Interviewer: Which surface of the target does the binder cover?

Designer: A largely helical patch of the flagellar biosynthesis repressor FlbT, from an unclassified Methylobacterium, where hydrophobic side chains lie between acidic ones. All structures and binding effects here are computed, not measured.

Interviewer: The binder is a nanobody, and numbering is sequential along each chain, without an antibody scheme.

The target: MPLRLTIKPQERLIINGAILRNGGSHTISLIVETQCQFLRESELVNESEADTPCKKICLTLQVLHLSEDPTEVTNLFFAQAVEVMRLLPSSAPFLLQIQEHLAAEQTYAAIKVGKQLMFHERDMLGSRKSSSAA

The starting nanobody: QVQLQESGGGLVQPGGSLRLSCAASGRIFFIKEMSWFRQAPGKEREFVAVARRSGGRTFYADSVQGRFTVSRDDAKNTVYLQMNSLKPEDTAVYYCAIKYLTYSGSPHDYWGQGTQVTVSA

Predicted starting complex, target first:
């Protein structure tokens, strides 16, 4: 199914391993007529920001989504998931949803759940700090 | 920029041992394979050993099987080559090579500068 991309001036995206930027002054619309995997730069978790276990899972899911041969990256995800469940047991429902999406080859949906997991981690760490200060 | 820093080369007597190291640095998401190749003067570069990330799988050229051991430390993005029972025929420049993914999922190959190993009586 063709994919329609609307790209604002100076907006960057990653598509099939290439980085594209609209260098013009107007929003453009492109139709991708074949299968592709893409992410907008605004959707990315940057490697420099991935300082927690759940943010590292988000990075792994991004690479998995963008990779032509995801097998070894998928194995990395499972290893990371085991460690995250040990450190943060409340992560298990999110990690199960991610696994279900990956099994269905729905990597973009997996990325969205990964972001929910990252926000959950932040909230749990914030709650823990508040309890300690009390 | 990706960089490879090889070390551990040198002069050794036949029957001796050396351990080569190669540390990768830069914007690397995932190193799929870390390999050693060698090139003797006047000869073509030849495969020595590879350590693959998945399953800890290793493979060796027939000429080094049983004498050399490749291993990797993924936390340090470093590959090692333990070379035992060295022979004059092992004299070569040893190159580290990696196959890696960027954070955009793009596959790349990259080669080190090489380190000299000399086995002489």
């Amino acid at each position: 199914m063709p994919l329609r991309l609307t790209i604002k001036p100076q907006e960057r995206l990653i598509i099939n391993g290439a980085i594209l930027r609209n260098g013009g002054s107007h929003t453009i619309s492109l139709i991708v007529e074949t299968q592709c995997q893409f992410l907008r730069e605004s959707e990315l978790v940057n490697e420099s920001e991935a300082d927690t276990p759940c943010k590292k899972i988000c990075l792994t899911l991004q690479v998995l989504h963008l990779s032509e041969d995801p097998t070894e990256v998928t194995n990395l995800f499972f290893a990371q998931a085991v460690e995250v469940m040990r450190l943060l047991p409340s992560s298990a429902p999110f990690l199960l949803q991610i696994q279900e999406h990956l099994a269905a080859e729905q990597t973009y949906a997996a990325i969205k759940v990964g972001k929910q997991l990252m926000f959950h981690e932040r909230d749990m760490l914030g709650s823990r700090k508040s309890s300690s200060a009390a | 920029q990706v960089q490879l820093q090889e070390s551990g080369g040198g002069l050794v007597q036949p029957g001796g041992s050396l351990r080569l190291s190669c540390a990768a640095s830069g914007r690397i998401f995932f190193i799929k394979e870390m390999s050693w190749f060698r090139q003797a003067p006047g000869k073509e570069r030849e495969f020595v050993a590879v350590a693959r990330r998945s399953g800890g799988r290793t493979f060796y050229a027939d000429s080094v099987q049983g004498r050399f051991t490749v291993s990797r430390d993924d936390a340090k993005n470093t590959v090692y080559l333990q070379m035992n029972s060295l022979k004059p025929e092992d004299t070569a420049v040893y190159y580290c090579a990696i196959k890696y993914l960027t954070y955009s999922g793009s596959p790349h190959d990259y080669w080190g500068q090489g380190t000299q190993v000399t086995v002489s009586a």

How do they meet?

Designer: In the binder's CDR1 loop, Arg27 forms a salt bridge with target Glu47, Phe29 lies against Leu59, Thr60, Val63 and Leu76, and Phe30 and Lys32 meet Glu72. In CDR3, Tyr103 rests on target Glu47 and Leu59, and Ser104 on Ile14.

Interviewer: What does S104V, in CDR3, do?

Designer: It is predicted to be helpful. Valine keeps serine's contact with target Ile14 and also reaches Leu44, while binder Tyr103 gains a backbone hydrogen bond to target Gln62. A branched hydrocarbon probably suits those greasy neighbours better than a hydroxyl. This becomes the working design.

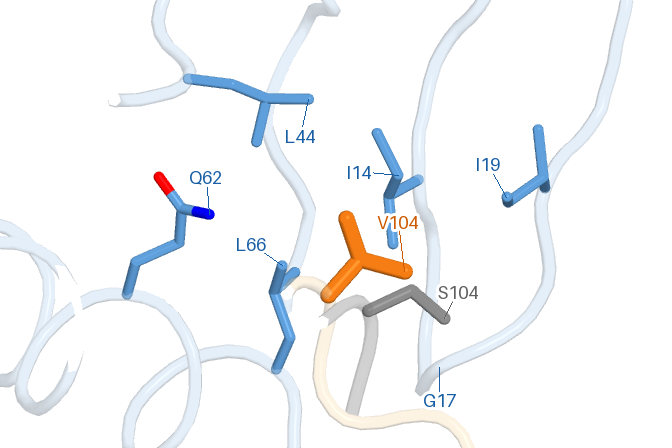
S104V near target Ile14, Leu44 and Gln62, with the old side chain gray, the new one orange and target residues blue. The close-ups each come from a single predicted structure, whose polar contacts are dashed; the text follows the consensus of the predictions, so the two can differ.

Interviewer: And R53L in CDR2 with Y103W in CDR3?

Designer: The modelled interface deteriorates sharply, with no reliable placement of the binder. Arg53 only grazes target Glu72 and Leu76, whereas Tyr103 is well seated on Glu47 and Leu59. Tryptophan may be too bulky there, but either mutation could be responsible.

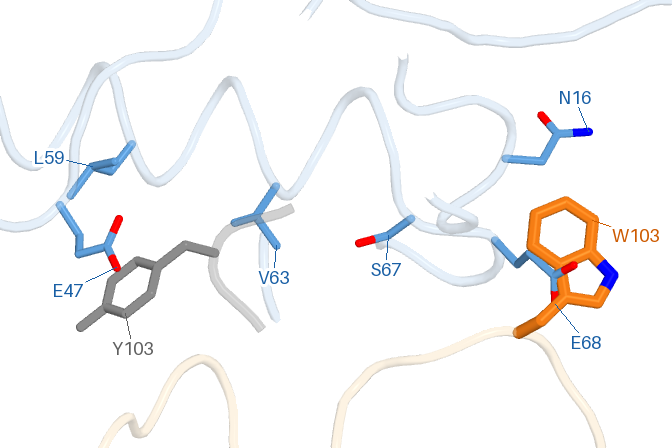
Y103W, overlaid on the earlier pose, with target Glu47, Leu59 and Val63.

Interviewer: How about R27Y and F29I in CDR1, plus R52K in CDR2?

Designer: That mutant is predicted to be very harmful, and its position is uncertain. Tyrosine cannot reproduce Arg27's salt bridge to target Glu47, and isoleucine may cover the hydrophobic patch less fully than Phe29. Arg52 only brushes target Glu72, though it cannot be cleared.

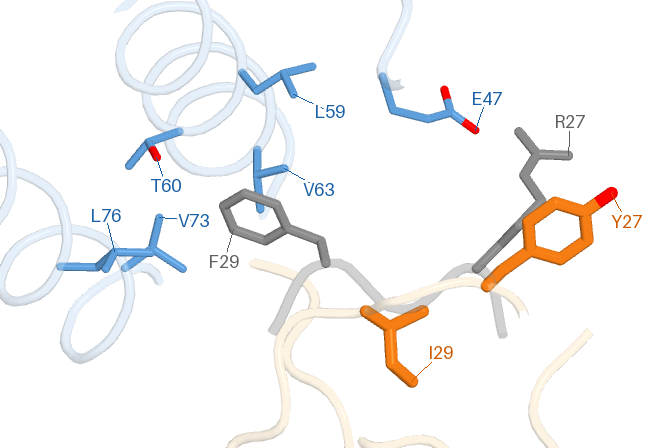
F29I and R27Y, overlaid on the earlier pose, with target Glu47, Leu59, Val63 and Leu76.

Interviewer: What happens with F29S, R52Y and S54G?

Designer: Again the modelled interface deteriorates severely, leaving no trustworthy pose. Serine puts a small polar group where Phe29 covers target Val63 and Leu76. In CDR2, glycine removes the hydroxyl of Ser54, which hydrogen-bonds to target Asn75, and tyrosine removes Arg52's charge. Their separate effects are unknown.

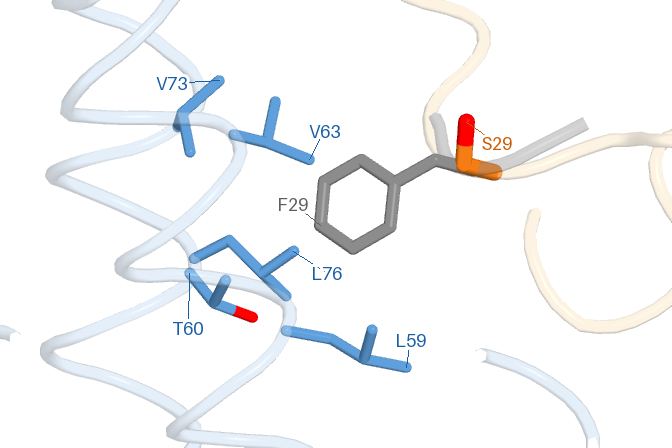
F29S, overlaid on the earlier pose, with target Leu59, Thr60, Val63 and Leu76.

Interviewer: And K32R alone, in CDR1?

Designer: It is predicted to be harmless, with no real gain. Lysine rests against target Glu72, while arginine forms a salt bridge with it and a hydrogen bond to the Asp69 backbone. Those bonds look attractive, but may only repay the cost of shedding water. The working design keeps lysine.

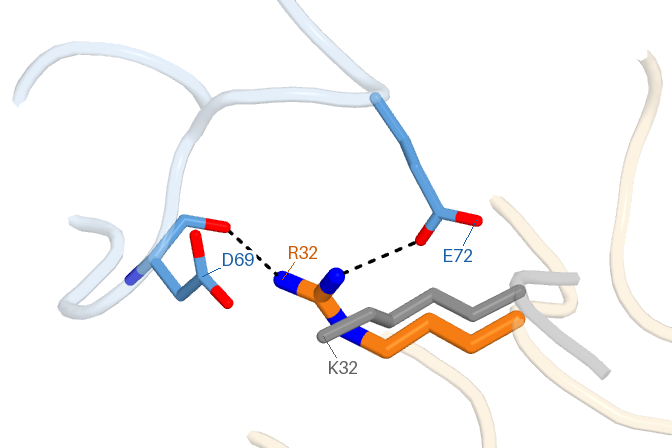
K32R beside target Asp69 and Glu72.

Interviewer: What about K99R, V104S and D109E, all in CDR3?

Designer: Together they are predicted to be harmful. Positions 99 and 109 make no lasting target contact before or after. Serine at 104 keeps target Ile14 but loses Leu44. Binder Phe29 also leaves target Leu59, and hydrogen bonds from Tyr103 to target Gln62 and Ser106 to target Gly17 disappear. Undoing the helpful valine is the likeliest cause.

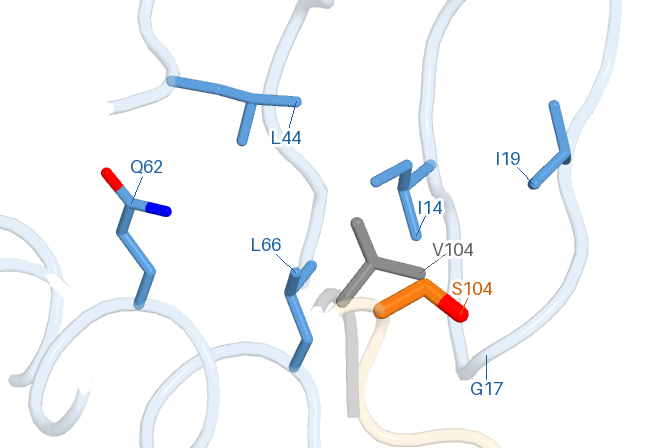
V104S near target Ile14, Gly17, Leu44 and Gln62.

Interviewer: How does the combination of F30Y, K32R and S54A fare?

Designer: The modelled interface improves. Tyr30 trades phenylalanine's contact with target Leu76 for a hydrogen bond to Glu72, and Arg32 forms a salt bridge to that same glutamate. Ala54 stays against it, without serine's hydrogen bonds to Glu72 and Asn75. Binder Val104 also reaches target Leu66. K32R alone is neutral, so the gain presumably needs one or both of the others. All three enter the working design.

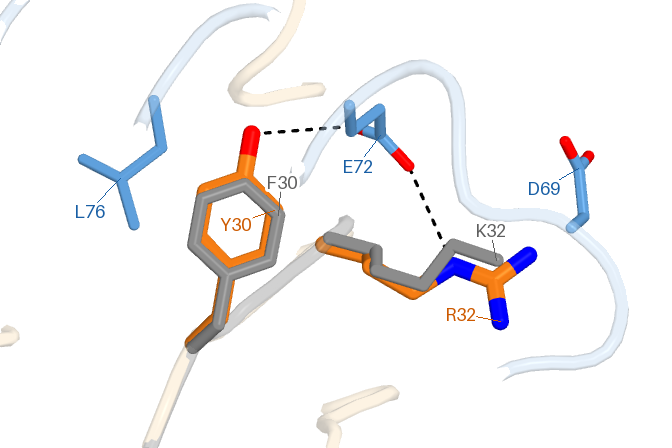
F30Y and K32R with target Asp69, Glu72 and Leu76.

Interviewer: What follows from A54F, T102L and S106D?

Designer: They are predicted to be highly harmful, and the binder has no dependable pose. Ala54 sits against target Glu72, where a phenyl ring may not fit. In CDR3, Thr102 and Ser106 only skim target Val63 and Gly17, respectively, but added bulk or charge could disturb that loop.

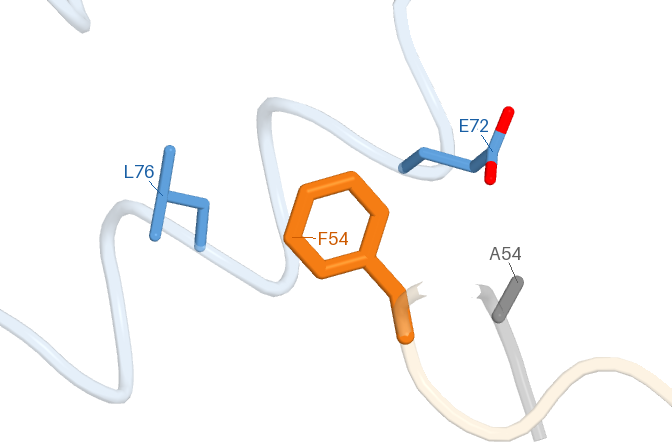
A54F, overlaid on the earlier pose, with target Glu72 and Leu76.

Interviewer: And R57S in CDR2 with P107D in CDR3?

Designer: This pair is predicted to be helpful and joins the working design. Neither original residue holds a steady target contact, nor does Ser57. Asp107 just brushes target Ser67, and binder Val104 loses target Leu66. The contacts do not explain the gain, though replacing proline might let the loop settle differently.

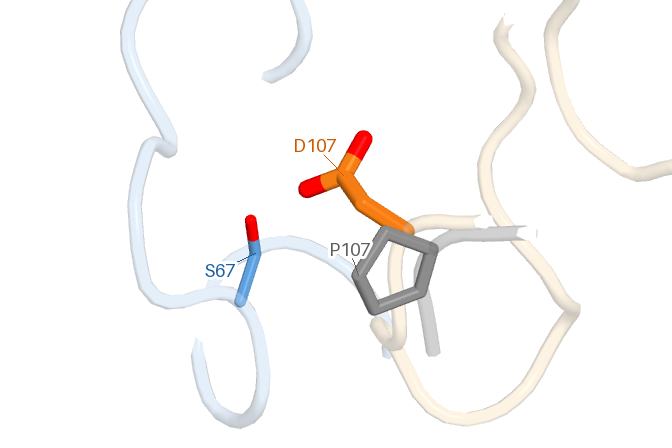
P107D beside target Ser67.

Interviewer: What do R32N and S106T do?

Designer: The modelled interface deteriorates greatly. Asn32 still hydrogen-bonds to target Glu72, but arginine's salt bridge and its bond to the Asp69 backbone are gone. Thr106 grazes target Gly17 much as serine does. That points to lost charge and reach at 32, without isolating it.

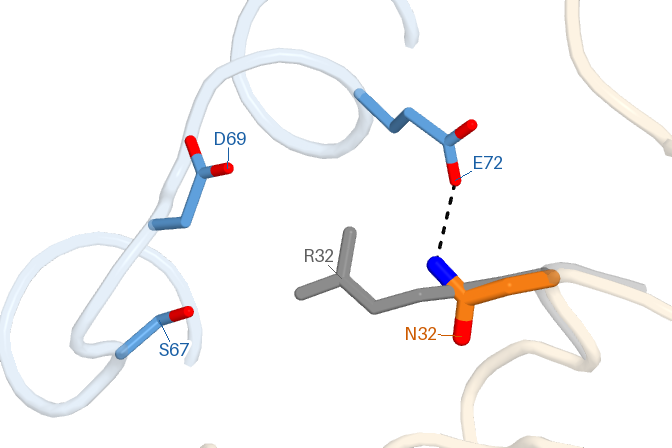
R32N with target Ser67, Asp69 and Glu72.

Interviewer: And Y103H by itself?

Designer: It is predicted to be very harmful, with no convincing pose remaining. Tyr103 lies on target Glu47 and Leu59 and bonds to Gln62 through its backbone. Histidine has the same backbone, so its smaller, more polar ring probably fails to seat the loop. Here the effect belongs to one mutation.

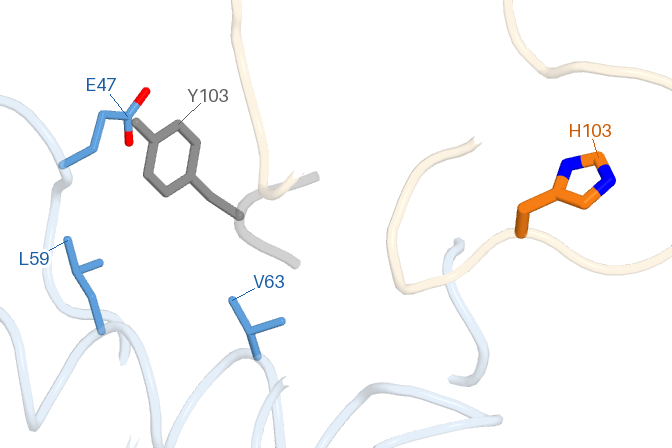
Y103H, overlaid on the earlier pose, with target Glu47, Leu59 and Val63.

Interviewer: What about L101V, Y103N and G105L, within CDR3?

Designer: The modelled interface deteriorates badly, and the placement becomes unreliable. Asparagine removes the ring that meets target Leu59, which may be enough. Valine also shortens Leu101, lightly touching target Val63, Ser67 and Val73, and leucine may crowd the spot where Gly105 passes target Leu66 and Ser67.

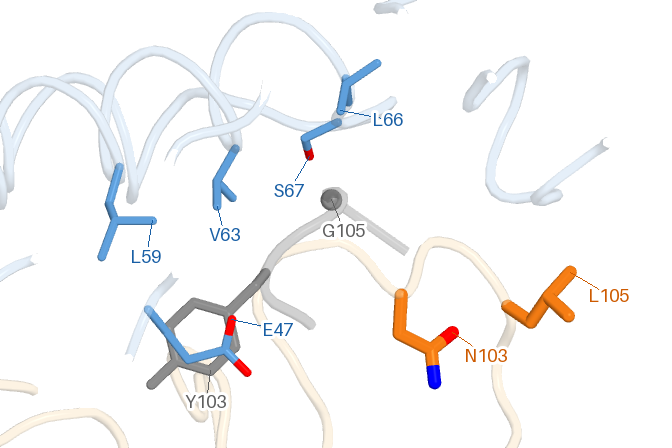
Y103N and G105L, overlaid on the earlier pose, with target Glu47, Leu59, Leu66 and Ser67.

Interviewer: How do F29P, A54V and L101I turn out?

Designer: That mutant is predicted to be severely harmful, with no credible binding position. Phe29 now covers target Thr60, Val63, Val73 and Leu76, and proline both removes its aromatic ring and constrains the backbone. Branching near the backbone at 54, beside target Glu72, or at 101 could also contribute.

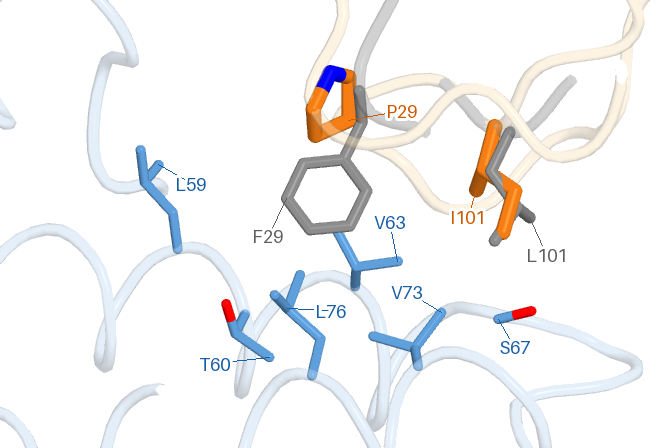
F29P and L101I with target Thr60, Val63, Val73 and Leu76.

Interviewer: And Y30S with L101E?

Designer: The modelled interface deteriorates steeply, and no pose can be trusted. In the working design Tyr30 now rests on target Glu72 and Leu76, a span serine is unlikely to cover. Glutamate would put a charge near target Val63 and Val73, where leucine is more at home. Either could be costly.

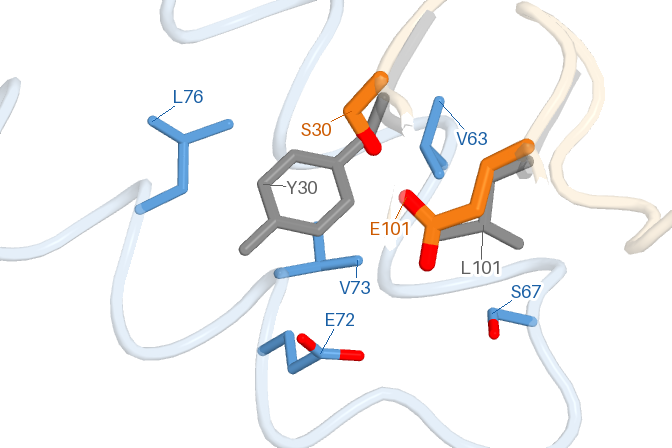
L101E and Y30S, overlaid on the earlier pose, with target Val63, Glu72, Val73 and Leu76.

Interviewer: What about L101M with Y103H?

Designer: The pair is predicted to be very harmful, again without a well-defined pose. Histidine alone already does this, apparently by weakening the packing on target Glu47 and Leu59. Flexible methionine offers no rescue, but its own fit near target Val63 and Val73 remains unknown.

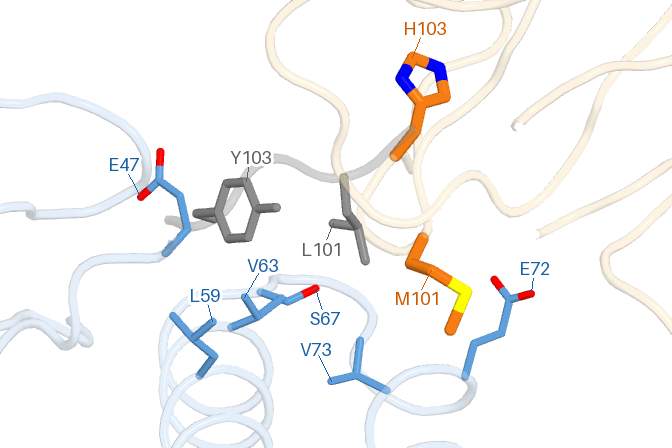
L101M and Y103H, overlaid on the earlier pose, with target Glu47, Leu59, Val63 and Val73.

Interviewer: Which design comes out best overall?

Designer: The one carrying F30Y, K32R, S54A, R57S, S104V and P107D. It is predicted to be far better than the start, with a confidently modelled interface.

Its sequence: QVQLQESGGGLVQPGGSLRLSCAASGRIFYIREMSWFRQAPGKEREFVAVARRAGGSTFYADSVQGRFTVSRDDAKNTVYLQMNSLKPEDTAVYYCAIKYLTYVGSDHDYWGQGTQVTVSA

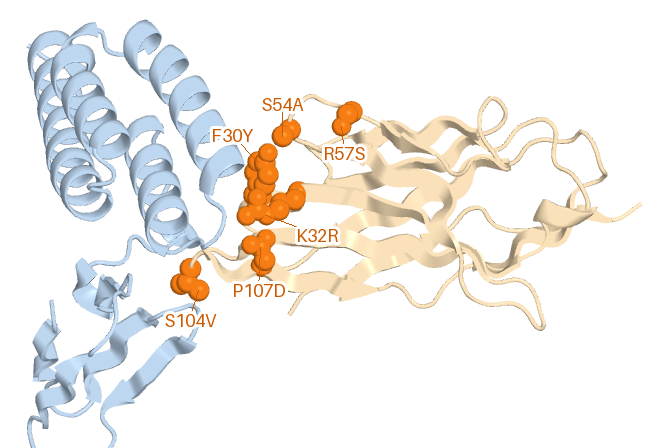
The final complex, with the target pale blue, the binder pale orange and side chains that differ from the start as orange spheres.

Interviewer: So what does this target want from a binder?

Designer: The predictions favor aromatic rings on its helices: binder Phe29 over target Thr60, Val63, Val73 and Leu76, Tyr30 against Glu72 and Leu76, and Tyr103 on Glu47 and Leu59. They favor positive side chains facing its glutamates, with binder Arg27 at Glu47 and Arg32 at Glu72, although lysine does about as well at 32 when compared directly. A compact hydrophobic residue at binder position 104 suits target Ile14, and a small one seems to suit 54.

The clearest thing to avoid is histidine at 103. Shrinking the rings at 29 and 30, removing the charges at 27 and 32, enlarging 54 or 105, and replacing Leu101 also look risky, but that evidence comes only from combined mutations.